User: What surface does this 85-residue minibinder cover on its target, an S-protein homolog from Solanaceae?

Target: MKTVFSILLVLSCLFLQQRNAISKTHVHVVDGLASNNPPLKLHCASGDNELGWHYPKPGDDFNFSFTPSEVVTTIFFCHFWWGAKDSAFEVYNTDGNCGKDNSQICYWLVKEDGFYFAHDHESPPASAYVKKSGW

Starting binder: YREEAEREFREMTEGIKEEFREKLKNISSDDKESKRALVSDAMDIFRRKLREEYRRSADEGEDEEILEEYDERFFRFWRWAMRQL

Predicted starting complex, target first:
Amino acid sequence: MKTVFSILLVLSCLFLQQRNAISKTHVHVVDGLASNNPPLKLHCASGDNELGWHYPKPGDDFNFSFTPSEVVTTIFFCHFWWGAKDSAFEVYNTDGNCGKDNSQICYWLVKEDGFYFAHDHESPPASAYVKKSGW
Amino acid sequence: YREEAEREFREMTEGIKEEFREKLKNISSDDKESKRALVSDAMDIFRRKLREEYRRSADEGEDEEILEEYDERFFRFWRWAMRQL
């Protein structure tokens, strides 16, 4: 009798732990440039959400969060401008960057030679970043 | 002059859209990877054309408003492409 009751309590705790896994996803875009001359400019949006224009300085962390849908694909697209250069890509896609890894936190680091990505780290070390693209 | 440039840009945009629609017909509705690649490819083509137009405007006395106009065209095209899927 005691053993069955203890097993039910443990199973209940495990079940509750699984149900508490729902949380927000965080996406960070960090200005890793050495200088703000020329300045970095970016515009981010999803299908329904406008995140606006951002003008980070070296070291600034533009970030946003959302609750991922279980039924629709979520995509956040950013367009980066840096002097005469520009680049654009999905900083989050349910079926791609960040989302395909089932990550709750993702970082993009903007550098002079391109864009670096890390996931599942808060304040990722340099070794966690992987170059995804250039300018 | 500006009217002619706008007409040429609209014609170029419609050409990209038509090619996108034709390629999309050949992709299975459940093939998310091919659809993502098609959007990515179309966005790269459109972005390069925007960059060309922006550089010309920048050389002629550009300002932040011109940059914002071209960026707005980029996101408008992206949302159009997503609605096709």

Model: Binder helices 2 and 3 cover a face of strands and loops. It includes the target's rings H43, W53, F77, H79 and W81, flanked by acidic D86 and D95. All structures and outcomes here are computed, not measured. Each mutant is compared with the template, the best design so far.

User: With E to K at position 68 and M to R at position 82, would you call the binder stronger or weaker?

Model: Stronger, by prediction, so this becomes the template. On helix 3, K68 still rests on target W53 and adds a hydrogen bond to Y55. R82 takes over methionine's contact with target I75. Long, basic side chains can offer both packing and polar bonds, but either edit could be responsible.

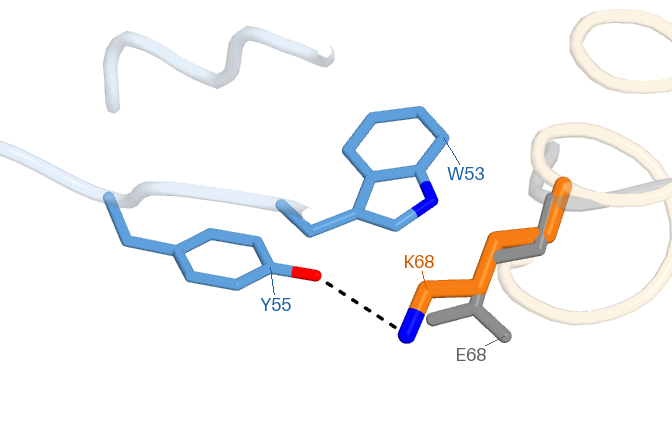
E to K at position 68 near target W53 and Y55, with the old side chain gray, the new one orange and target residues blue. Each close-up shows one of several predicted models, with close polar atoms joined by dashes; the description keeps to bonds found in a majority of the models.

User: What affinity change is expected from D to E at position 71 with F to Q at position 74?

Model: A large predicted decrease, with no reliable placement of the binder. In the template, D71 hydrogen-bonds to target H43, H79 and W81, while F74 lies against F77, H79 and A88. Lengthening the acid or making its neighbor polar may disrupt this central patch.

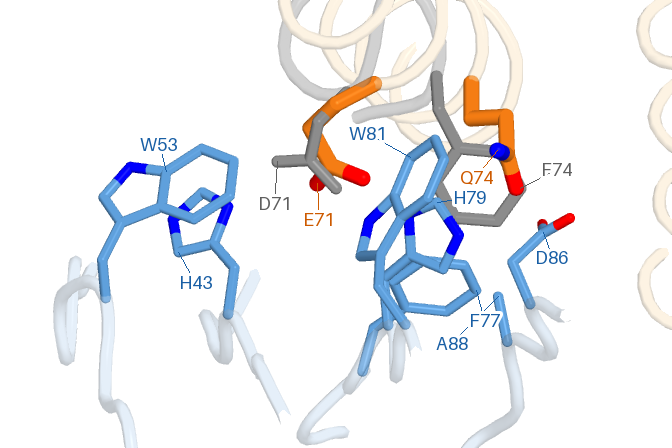
D to E at position 71 and F to Q at position 74, amid target H43, F77, H79 and W81.

User: Will the target be bound less tightly after K to R at position 68?

Model: No, about equally tightly in the model. Arginine keeps the contacts with target W53 and Y55, so either base seems to serve, although hydrogen bonds to target A84 and W81 disappear elsewhere. K68 stays.

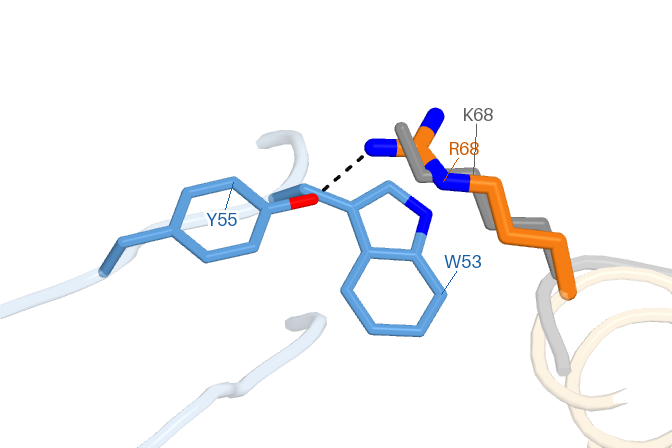
K to R at position 68, beside target W53 and Y55.

User: True or false: K to R at position 32, E to Y at position 64 and F to Y at position 74 weaken the binder.

Model: True, it is predicted to be weaker. R32 keeps the salt bridge to target D95, and Y74 keeps phenylalanine's partners. Y64 touches target K41 but cannot pair with its charge as glutamate does. Hydrogen bonds to target Y55 and W81 also go, and no single edit can be blamed.

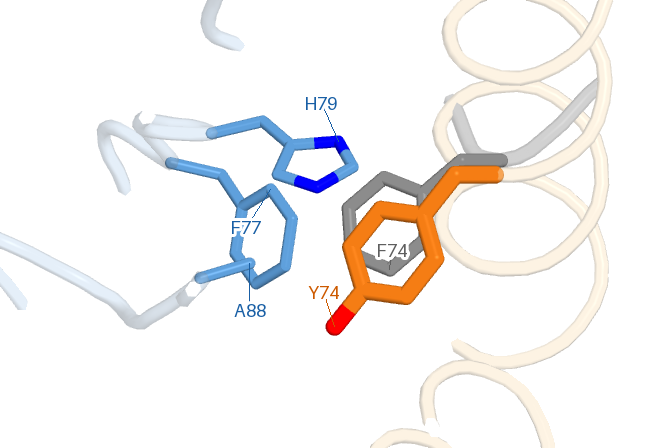
F to Y at position 74, beside target F77, H79 and A88.

User: Could you tell me whether F to V at position 74 improves affinity?

Model: Yes, predicted affinity improves, and V74 joins the template. Valine still touches target F77 and H79 but no longer reaches A88. Binder Y70 now contacts H79 and hydrogen-bonds to D86, and binder W78 bonds to E90, while contacts with target W81, A84 and Y55 are lost. Removing the ring plausibly lets its neighbors settle better.

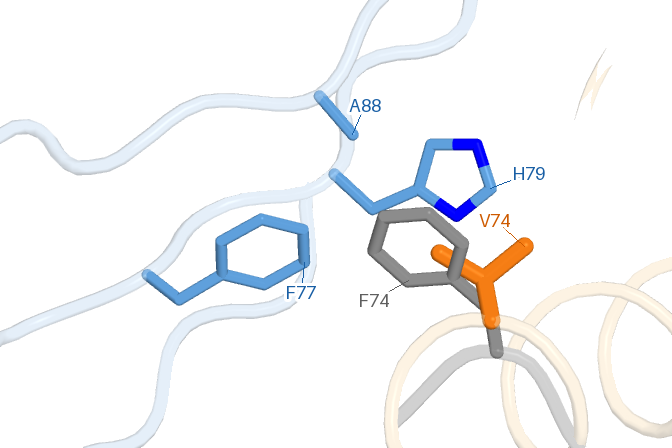
F to V at position 74, beside target F77, H79 and A88.

User: Will R to V at position 47 let the binder engage more strongly?

Model: No, about as strongly in the prediction. On helix 2, R47 forms a salt bridge and a backbone hydrogen bond with target D86, which valine only grazes. Binder R51 and Y70 also hold D86, perhaps making R47 dispensable. The template stands.

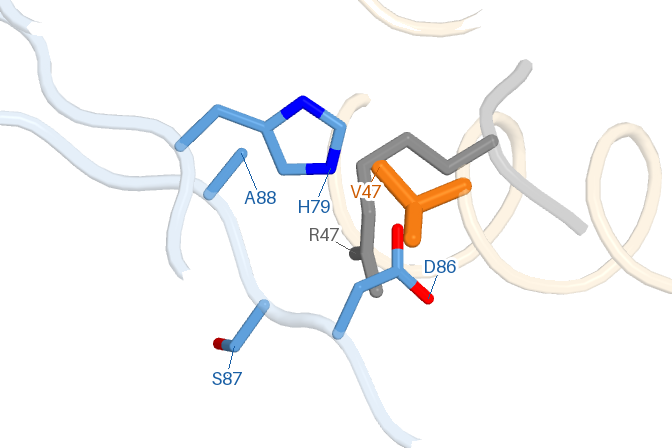
R to V at position 47, near target D86, S87 and A88.

User: Is the binder stronger or weaker with R to E at position 36, A to S at position 58 and L to M at position 67?

Model: Neither; it is computed to be comparable, so the edits are dropped. R36 bonds to the backbone of target D95 but sits near positive K100. E36 bonds to target N93 but sits near negative E90 and D95, possibly exchanging one repulsion for another. S58 makes no lasting contact, and M67 touches target K41 and W53 as well as W81.

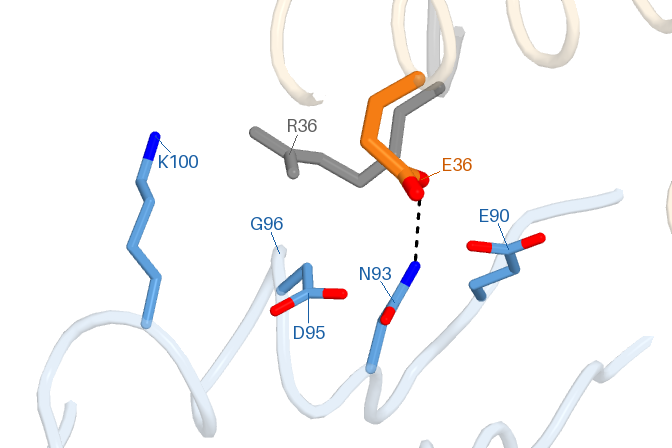
R to E at position 36, near target E90, N93, D95 and K100.

User: What is the expected affinity change for S to P at position 28?

Model: None to speak of is predicted. Neither residue in this binder loop has a persistent target contact, and serine stays.

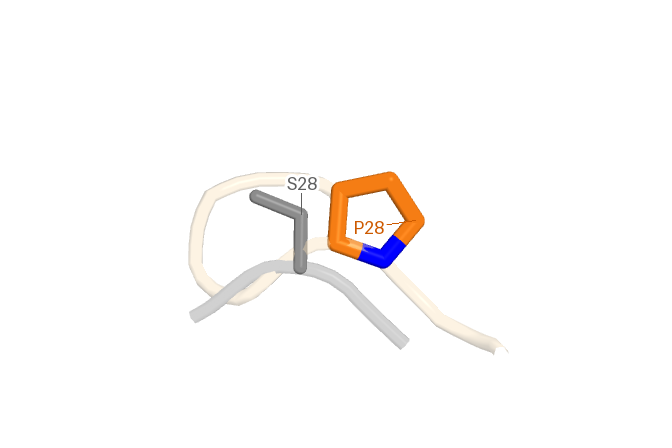
S to P at position 28, with no target residue close enough to draw.

User: Is the target bound less tightly after D to G at position 59?

Model: No, modelled binding holds level. D59, on helix 2, only brushes target A84, so glycine has little to lose there. Binder Y54 regains contact with target W81, but the template is unchanged.

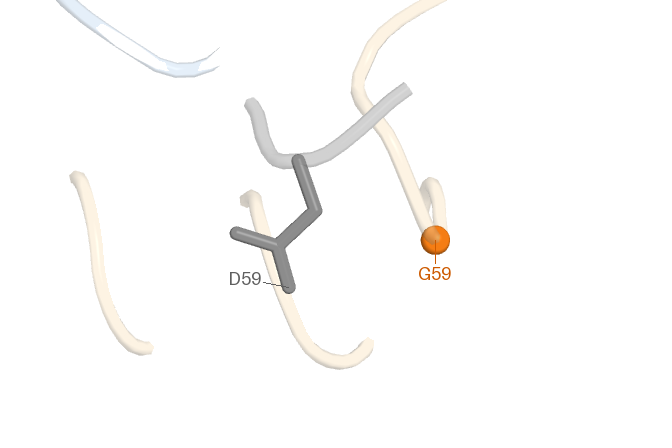
D to G at position 59, with the old binder laid onto the new pose and no target residue near enough to draw.

User: True or false: R to L at position 36, R to H at position 47 and R to E at position 51 make a weaker binder.

Model: False; predicted binding barely shifts. L36 still touches target D95, and H47 hydrogen-bonds to D86. Both salt bridges to D86 vanish, and E51 puts a like charge beside it. These arginines seem replaceable, though the template keeps them.

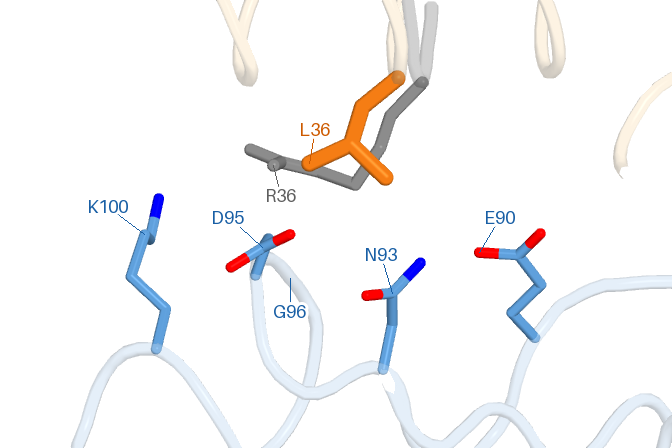
R to L at position 36, near target N93, D95 and K100.

User: Do R to K at position 47 and D to A at position 71 improve affinity?

Model: No, predicted affinity drops steeply. K47 only skims target D86. A71 touches target W53 and W81 but cannot hydrogen-bond to H43 and H79, and contacts with C44 and S46 disappear too. Since valine is tolerated at position 47, losing D71 is the likelier cause.

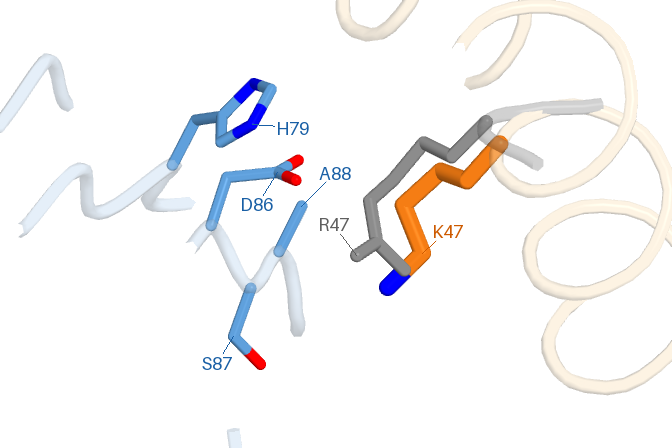
R to K at position 47, near target D86, S87 and A88.

User: Will F to Y at position 75 let the binder grip more strongly?

Model: No, about as strongly by prediction. On helix 3, F75 lies over target H43, C44, A45 and F77. Tyrosine keeps most of that packing and adds backbone hydrogen bonds, which may only repay the cost of taking its hydroxyl out of water. F75 stays.

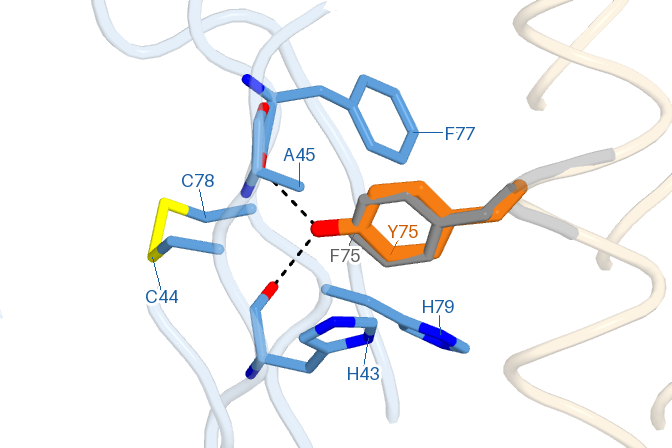
F to Y at position 75, near target H43, A45 and F77.

User: Stronger or weaker with R to D at position 47 and D to E at position 71?

Model: Much weaker in the model. D47 loses hold of target D86, whose charge it shares. E71 still bonds to target H43 and H79, but binder E64 and K68 lose contacts with K41, Y55 and W53. The longer acid may displace helix 3. Every mutant replacing D71 so far fares far worse, although none changes it alone.

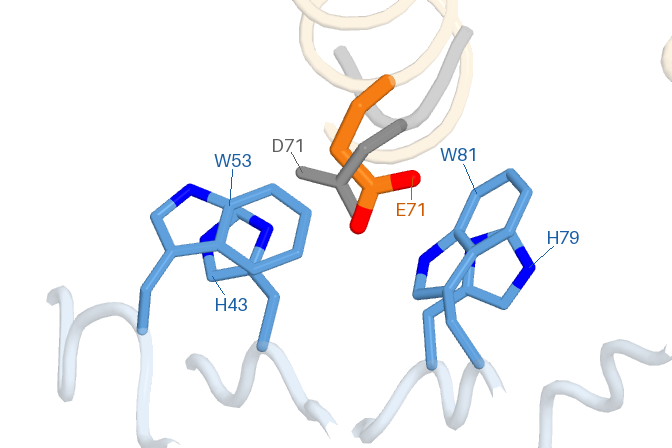
D to E at position 71, among target H43, W53, H79 and W81.

User: What affinity change is expected from L to F at position 67 with F to M at position 75?

Model: A predicted decrease. F67 adds contacts with target K41 and W53, but binder E64 loses its bonds to K41 and Y55. M75 keeps target H43 and F77 while giving up C44 and A45. A flat ring may cover that strand better, though crowding by F67 could also explain the result.

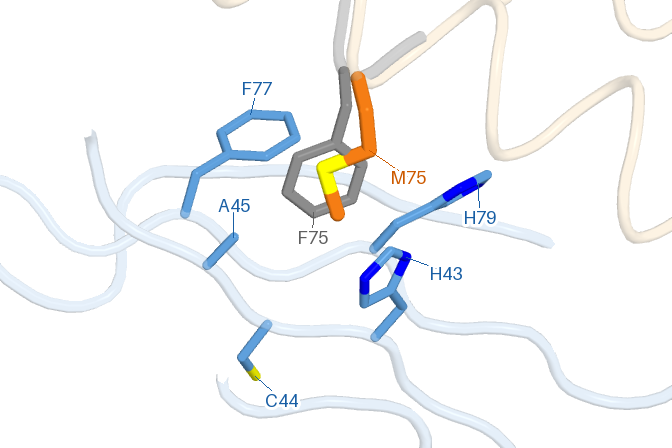
F to M at position 75, near target H43, C44, A45 and F77.

User: Is binding less tight after R to K at position 51, A to R at position 58 and V to L at position 74?

Model: No, it is predicted to be equally tight, and the template stays. K51 preserves the salt bridge to target D86 and adds a bond to the A84 backbone. R58 finds no stable partner. L74 touches target F77 and H79 as valine does, suggesting that either aliphatic residue fits.

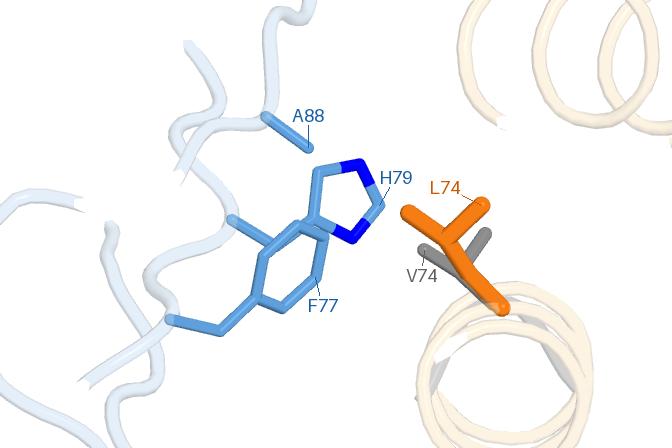
V to L at position 74, beside target F77, H79 and A88.

User: True or false: S to Q at position 40, A to F at position 58 and E to L at position 62 weaken the binder.

Model: False, it is predicted to be stronger, and all three are kept. The old side chains make little or no target contact. On helix 2, Q40 reaches target F89 and bonds to the A88 backbone, while F58 lies against W81 and A84. Loop residue L62 also meets target W81. Added nonpolar cover for that tryptophan may help, but the edits' contributions cannot be separated.

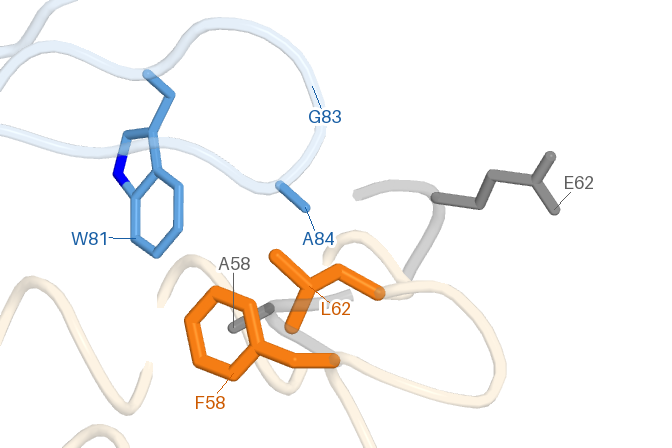
A to F at position 58 and E to L at position 62, near target W81, G83 and A84.

User: Which design is best overall?

Model: That mutant, which carries Q40, F58, L62, K68, V74 and R82. It is predicted to bind far better than the start, with a confidently modelled interface.

Final binder: YREEAEREFREMTEGIKEEFREKLKNISSDDKESKRALVQDAMDIFRRKLREEYRRSFDEGLDEEILKEYDERVFRFWRWARRQL

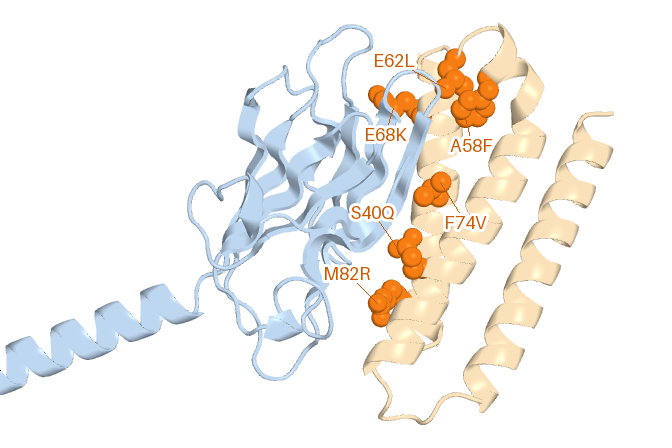
The final complex, with the target pale blue, the binder pale orange and side chains that differ from the start as orange spheres.

User: What does this target want from a binder?

Model: The predictions favor a core on helix 3: a short acid at position 71 for target H43 and H79, an aliphatic residue at 74 against F77, and an aromatic ring at 75 over A45. Every template also keeps binder W78 near target I75 and E64 near K41.

Around that core, they favor bases at 68 and 82, nonpolar side chains at 58 and 62 beside target W81, and glutamine at 40, though these gains come from grouped edits. Binder positions 28, 36, 47, 51 and 59 appear more forgiving. The predictions argue most against replacing D71 and, less clearly, against losing the ring at 75 or the acid at 64.